Scientist: The target is a YCII-related domain-containing protein from Actinomycetes, possibly just one domain of it. The site is mostly helical, with a few loop residues, and the binder is a nanobody.

Target sequence: MQYCLLMHYQEGPEAGLSEEDMAPARAAFARYADDLDAAGVLIGTQVLQSASATTTYTARNGKPEIQDGPFAETRERLGGVFVIDVPDLDAALQWAGRCPAAQWGSVEVRPVAVTYARGTGWYTP

Starting nanobody: QLQLVESGGGLVQAGGSMRLSCAASRNISKDAVGWHRQAPGKQRELVANIFVKYTIYADSVKGRFTISRDNTKNTVYLQMNSLKVEDTAVYYCAAFDFDDGDEYWGQGTQVTVSS

Computed backbone of the complex, before any changes:
Amino acid sequence: MQYCLLMHYQEGPEAGLSEEDMAPARAAFARYADDLDAAGVLIGTQVLQSASATTTYTARNGKPEIQDGPFAETRERLGGVFVIDVPDLDAALQWAGRCPAAQWGSVEVRPVAVTYARGTGWYTP
Amino acid sequence: QLQLVESGGGLVQAGGSMRLSCAASRNISKDAVGWHRQAPGKQRELVANIFVKYTIYADSVKGRFTISRDNTKNTVYLQMNSLKVEDTAVYYCAAFDFDDGDEYWGQGTQVTVSS
């Protein structure tokens, strides 16, 4: 079964961290990815740029509207995702507990309903 | 292997202050290190955690407790101010080692807050 591990945390600059201060966090995420891959459970990952790099599009008011910044202002920001293939929720929660984001933020664990893969099309994982 | 030894616990009156120390057997600058507590008959809960300069606190202790560390001494501190009777628990130091994916625990130190 595939699960999304959605990482939510306060961004380093908002917490007063320099680039040098953030280097250990980047190394921890790289190690975590290597561990998932070595266990054969990693489907993919996207670690996002800052929420300040977000552009939001909507047409709900009848016309295209473009807004700088994220849709919602929250203290913990979506920072990325790991998609993993594991037997069950208990296995997914064990991996979530090892995720670096769990040490200063939150990991939202959500099963994947359907996915699209290039060359394969839509399938239920 | 990582060994963690807590110290600084004891008896304190409500409204008082206390500082806990967690001494590590090796450099912990790249580990996530924190404090957990367990009151009688309750589940162990996170109190505070530090990774690099990131800190998190349980809602029940925000503004009263401060986690900090001294990497030159391989030691993590929990400064506890404005103590309440409900802060009475055994306090455990724990470290998460990202290189091996394991969690390491101290033996615990008792904190008792009297009214």

How does the starting design sit on that site?

Colleague: Its CDR2 lies against target L17, D21 and W104, among others, while CDR1 touches target Q103 and CDR3 reaches target A28, R31, R98 and P100. Numbering runs sequentially along each chain and follows no antibody scheme. Every structure and outcome here is a computed view of the interface, and none is a laboratory measurement.

Scientist: Take the start as the working design, to be replaced whenever a variant scores above it. What does Y54G in CDR2 do?

Colleague: It is predicted to be very harmful. Binder Y54 rests against target A15, L17 and W104 and hydrogen-bonds to the backbone of target G12. With glycine, the nanobody cannot be placed reliably, probably because removing the side chain leaves that hydrophobic patch uncovered.

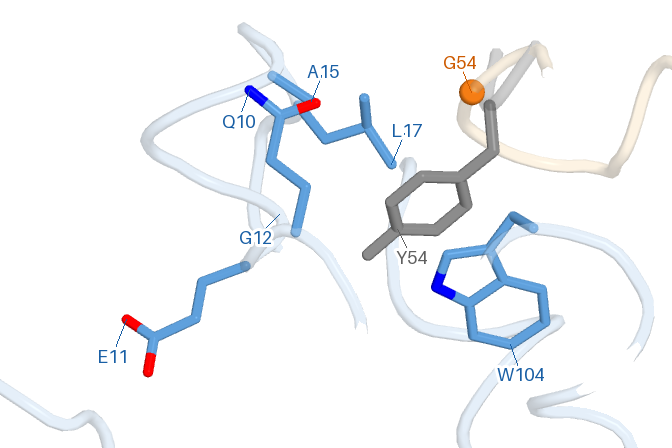
Y54G overlaid on the earlier pose, with the old side chain gray, the new residue orange and target residues, including G12, A15, L17 and W104, blue. Only one of the repeated predictions is pictured each time, with dashes for its possible hydrogen bonds; a bond that most other predictions lack is treated as absent in the text.

Scientist: How about A32Q, in CDR1?

Colleague: That variant scores far below the working design. Binder A32 touches target Q103, and with glutamine there is no dependable model of the complex. A long polar side chain may be hard to fit where a methyl group sits.

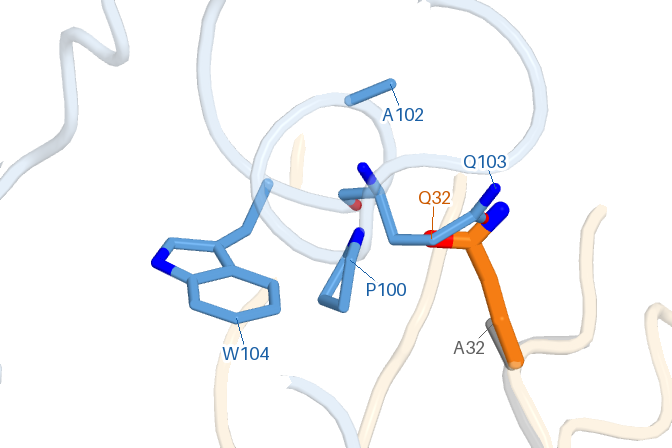
A32Q laid onto the earlier pose, near target P100, Q103 and W104.

Scientist: And F96P, in CDR3?

Colleague: It is expected to be a much weaker binder. The ring of binder F96 lies against target R98 and Q103, whereas the proline variant has no clear placement. Proline gives up the aromatic surface and restricts the backbone, and either could be responsible.

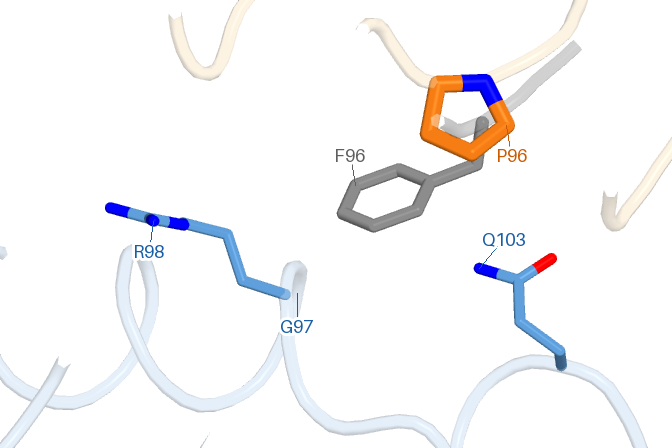
F96P superimposed on the earlier pose, beside target G97, R98 and Q103.

Scientist: What happens with Y54I?

Colleague: Y54I is predicted to be helpful, and it joins the working design. Isoleucine keeps the contacts with target A15, L17 and W104 but loses the hydrogen bond to target G12. I infer that nonpolar coverage matters more here than that bond, and that a compact branched side chain supplies it well.

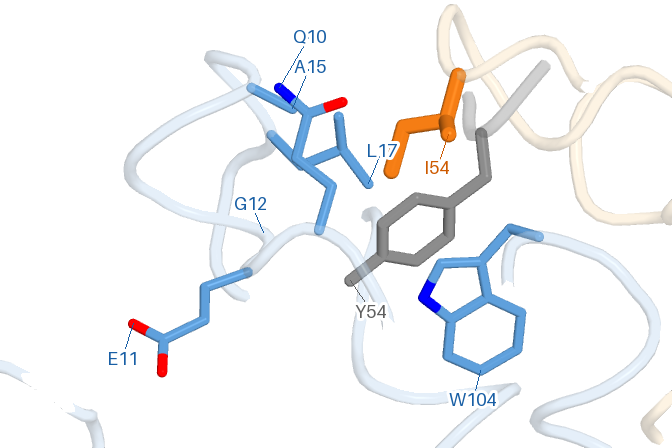
Y54I with target G12, A15, L17 and W104.

Scientist: With I54 in place, what about F98P in CDR3?

Colleague: It scores far below the working design. Binder F98 now spans target P24, A25 and A28 on one helix and P100, Q103 and W104 on another. The proline variant yields no trustworthy arrangement, plausibly because its small ring cannot bridge those helices and may also reshape the loop.

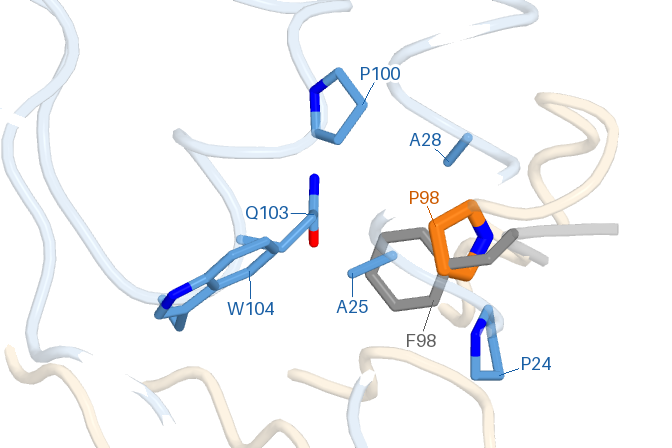
F98P placed on the earlier pose, among target P24, A25, A28, P100, Q103 and W104.

Scientist: How does V52L in CDR2 fare?

Colleague: This substitution is predicted to be strongly harmful. Binder V52 sits against target L17 and D21, and with leucine the binding geometry becomes uncertain. The contacts do not explain so large an effect from one extra carbon, though a tight fit or a preference for valine's branching is possible.

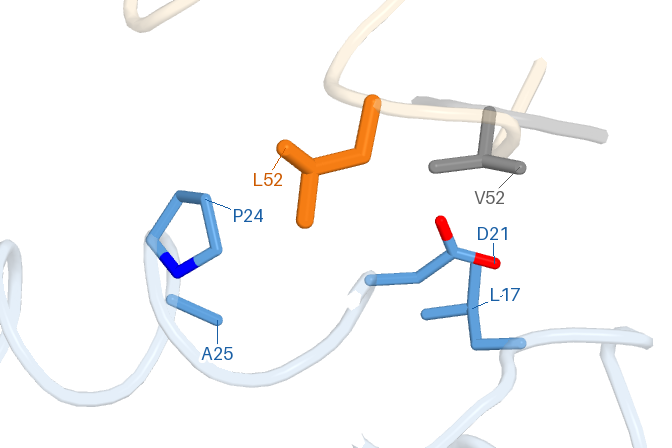
V52L beside target L17, D21, P24 and A25.

Scientist: What is the prediction for F98E?

Colleague: A much weaker binder is expected. The phenylalanine occupies a largely nonpolar surface that includes target A25, A28 and W104, and the glutamate variant has no convincing fit. Burying a carboxylate there would probably be costly, even with target R31 nearby.

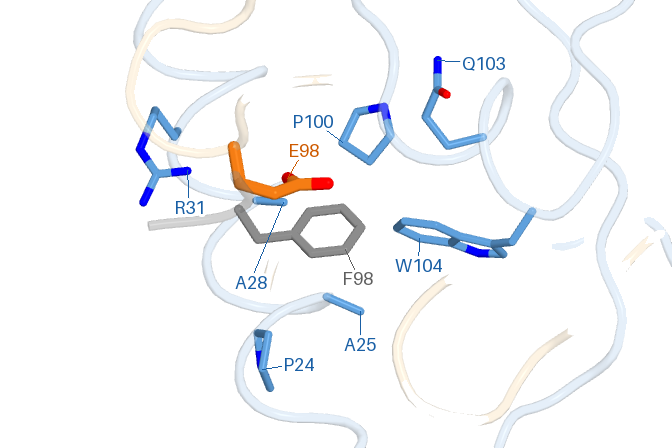
F98E with target A25, A28, R31, P100 and W104.

Scientist: And F51M, in CDR2?

Colleague: F51M scores far below the working design, in which binder F51 contacts target M22, A25 and W104. With methionine, the nanobody's position is unresolved. Since methionine is also hydrophobic, the position seems to need something more, perhaps the breadth and rigidity of an aromatic ring.

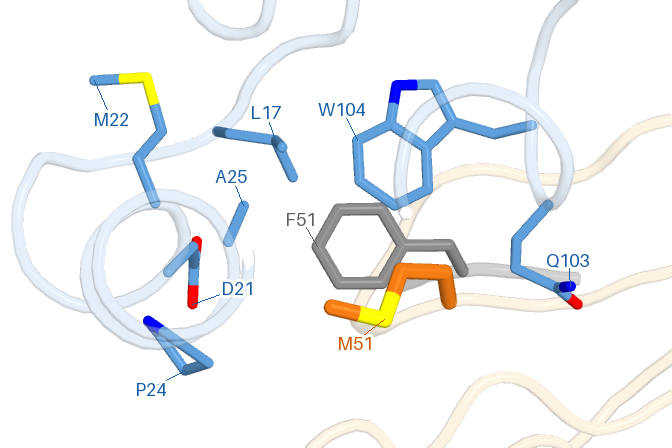
F51M near target L17, M22, A25 and W104.

Scientist: What does A32P do?

Colleague: It scores above the working design and is carried forward with Y54I. Alanine touches only target Q103, while proline also reaches target W104. Its ring may add nonpolar contact and steady CDR1. The gain comes despite losses elsewhere: binder N49 gives up a hydrogen bond to target Q103, and binder F98 loses touch with target P100 and Q103.

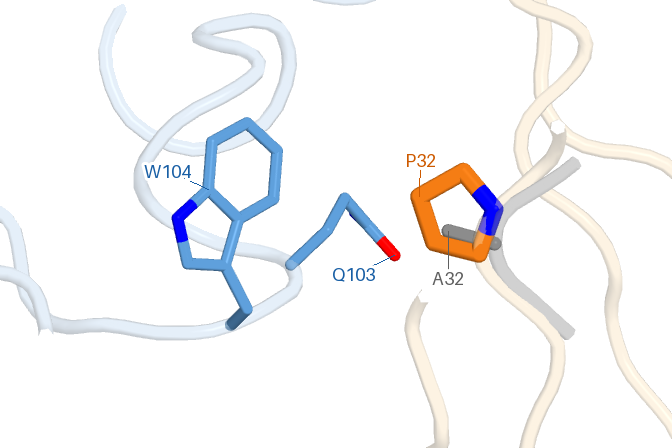
A32P next to target Q103 and W104.

Scientist: Starting from A32P+Y54I, how does F98G compare?

Colleague: It is predicted to be very harmful. Binder F98 still covers target P24, A25, A28 and W104, and without its side chain no reliable complex emerges. Glycine presumably leaves a gap at the interface and makes CDR3 more flexible.

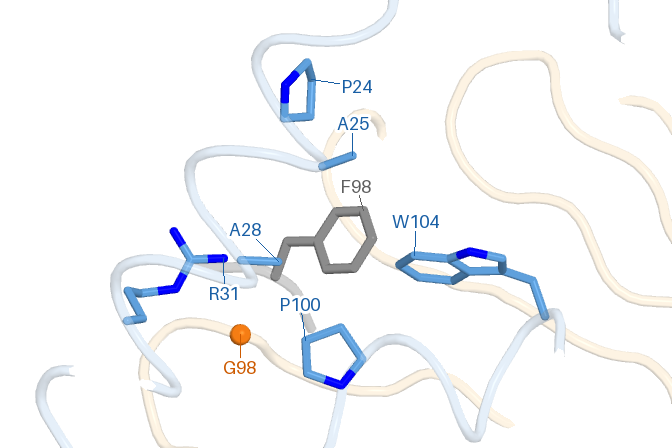
F98G with target P24, A25, A28 and W104.

Scientist: What about P32N?

Colleague: That variant is expected to be a far weaker binder. Proline nestles against target Q103 and W104, but the asparagine model is too uncertain to assign contacts. Taken with A32Q, this suggests that the spot suits small nonpolar residues better than amides, which need hydrogen-bond partners when buried.

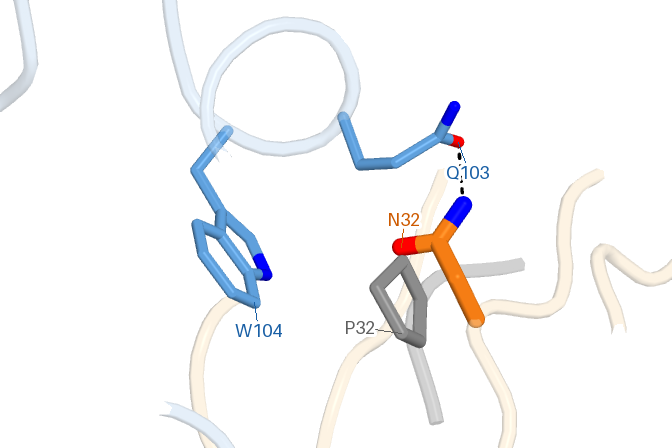
P32N beside target Q103 and W104.

Scientist: How does F51W turn out?

Colleague: It is expected to be a stronger binder, so the working design becomes A32P+F51W+Y54I. Just before this substitution, binder F51 touches target L17 and W104. Tryptophan keeps both and adds target M22 and A25, while binder N49 regains its hydrogen bond to target Q103. The larger ring probably fills this hydrophobic space more fully, which also fits the poor showing of the slimmer methionine.

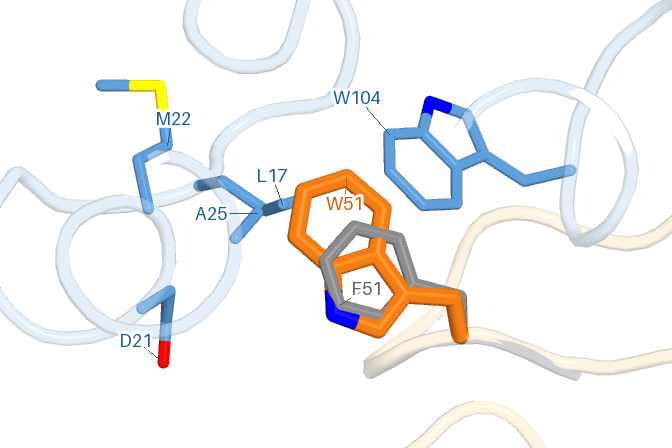
F51W among target L17, M22, A25 and W104.

Scientist: And K30W, in CDR1?

Colleague: K30W scores far below the working design. Binder K30 leans on target P24, and tryptophan leaves the nanobody without a well-defined placement. The indole may be too bulky here. Losing a positive charge near target E20 and D21 could also matter, although the lysine forms no modelled salt bridge.

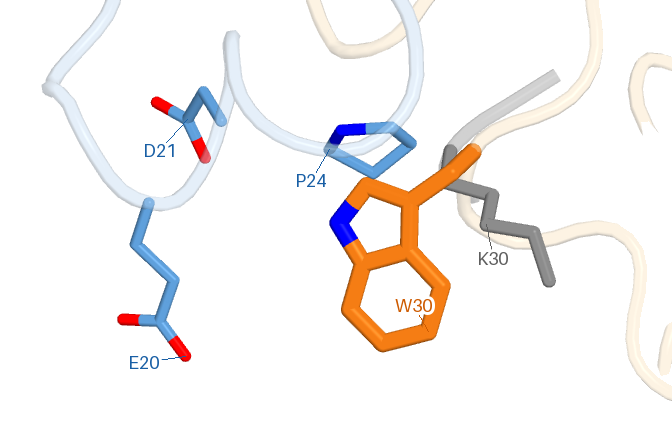
K30W near target E20, D21 and P24.

Scientist: What does P32A do, now that W51 is present?

Colleague: Returning to alanine is predicted to be harmful, so proline stays. Alanine keeps the contact with target Q103 but loses target W104. Elsewhere, binder F98 regains target Q103, while binder F96 loses target R98. Proline is thus favored with either aromatic residue at binder position 51, possibly because it reaches target W104.

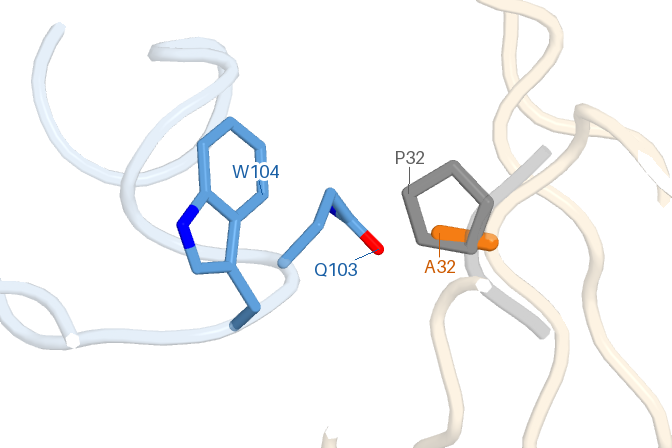
P32A alongside target Q103 and W104.

Scientist: How about I54E?

Colleague: The expectation is a much weaker binder. Binder I54 lies against target Q10, A15, L17 and W104, and the glutamate variant cannot be positioned with any certainty. A charge is likely a poor match for this mainly hydrophobic patch, and nearby target R75 apparently does not compensate.

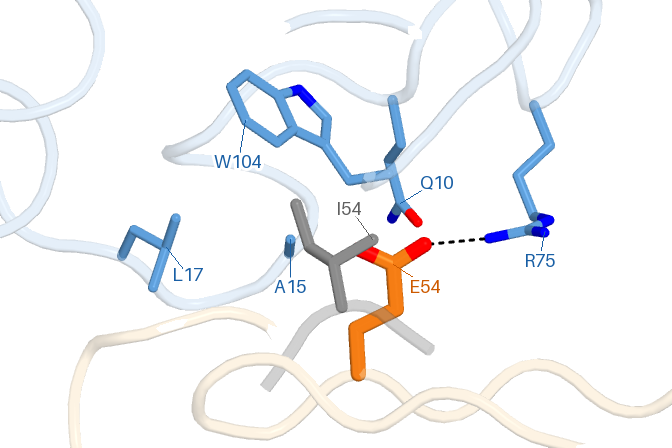
I54E with target Q10, A15, L17, R75 and W104.

Scientist: What comes of F98N?

Colleague: It scores far below the working design. Phenylalanine's contacts with target P24, A25, A28 and W104 give way to an unreliable model. Asparagine is neutral, so charge alone cannot account for the results here. Like proline, glutamate and glycine, it lacks a large hydrophobic face, which is the likeliest shared cause.

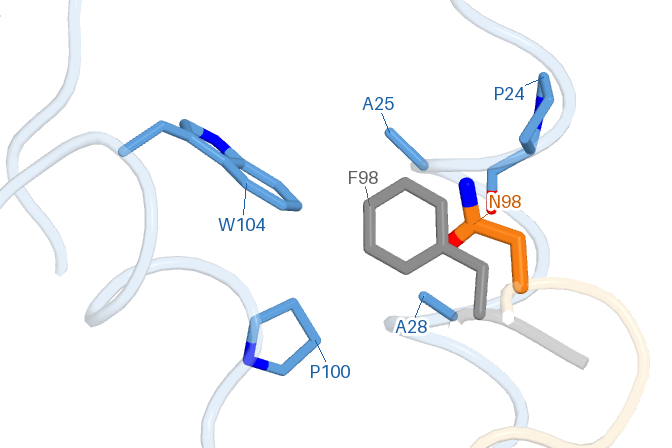
F98N near target P24, A25, A28 and W104.

Scientist: And F96S?

Colleague: Serine is predicted to be severely harmful. Binder F96 contacts target R98, P100 and Q103, and the variant has no settled binding mode. Because serine lacks proline's backbone restriction yet also fares badly, loss of the large ring probably matters in both cases.

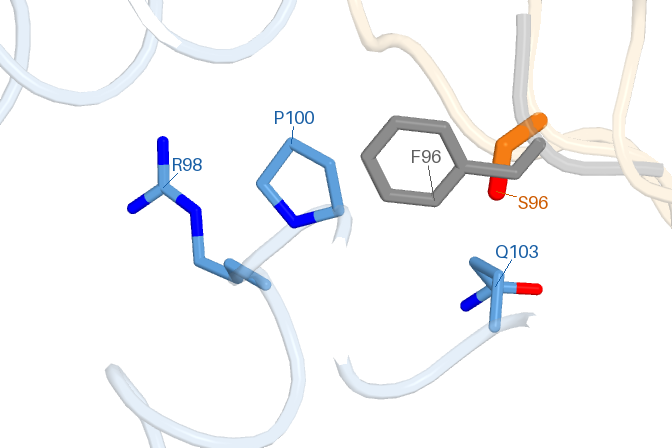
F96S laid onto the earlier pose, beside target R98, P100 and Q103.

Scientist: Which design is best overall?

Colleague: It is A32P+F51W+Y54I, which scores far above the start and has a confidently predicted interface.

Its sequence: QLQLVESGGGLVQAGGSMRLSCAASRNISKDPVGWHRQAPGKQRELVANIWVKITIYADSVKGRFTISRDNTKNTVYLQMNSLKVEDTAVYYCAAFDFDDGDEYWGQGTQVTVSS

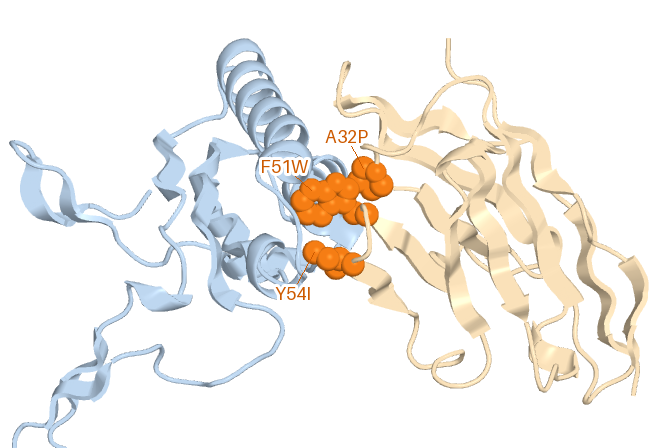
The whole final complex, with the target pale blue, the binder pale orange and the side chains from A32P+F51W+Y54I as orange spheres.

Scientist: So what does this target want from a binder?

Colleague: The predictions favor closely fitted nonpolar side chains around target W104, which binder P32, W51, I54, I56 and F98 all touch, and over neighboring target L17. On the binder, they favor a compact residue at 32, proline over alanine; a broad aromatic at 51, tryptophan over phenylalanine; and a hydrophobic side chain at 54, isoleucine over tyrosine. They also favor keeping phenylalanine at 96 and 98, valine at 52 and lysine at 30.

Modelled hydrogen bonds complete the interface, from binder N49 to target Q103, binder K53 to the backbone of target G16, and the backbone of binder D99 to target R31. No variant changes those binder residues or I56, so their importance is untested.

The predictions disfavor stripping away the large side chains at binder positions 54, 96 and 98, placing glutamate at 54 or 98, and placing amides at 32 or 98. Hydrophobicity alone does not appear to be enough: methionine at 51, leucine at 52 and tryptophan at 30 are all expected to weaken binding greatly, so each side chain probably needs the shape that fits its own part of the site.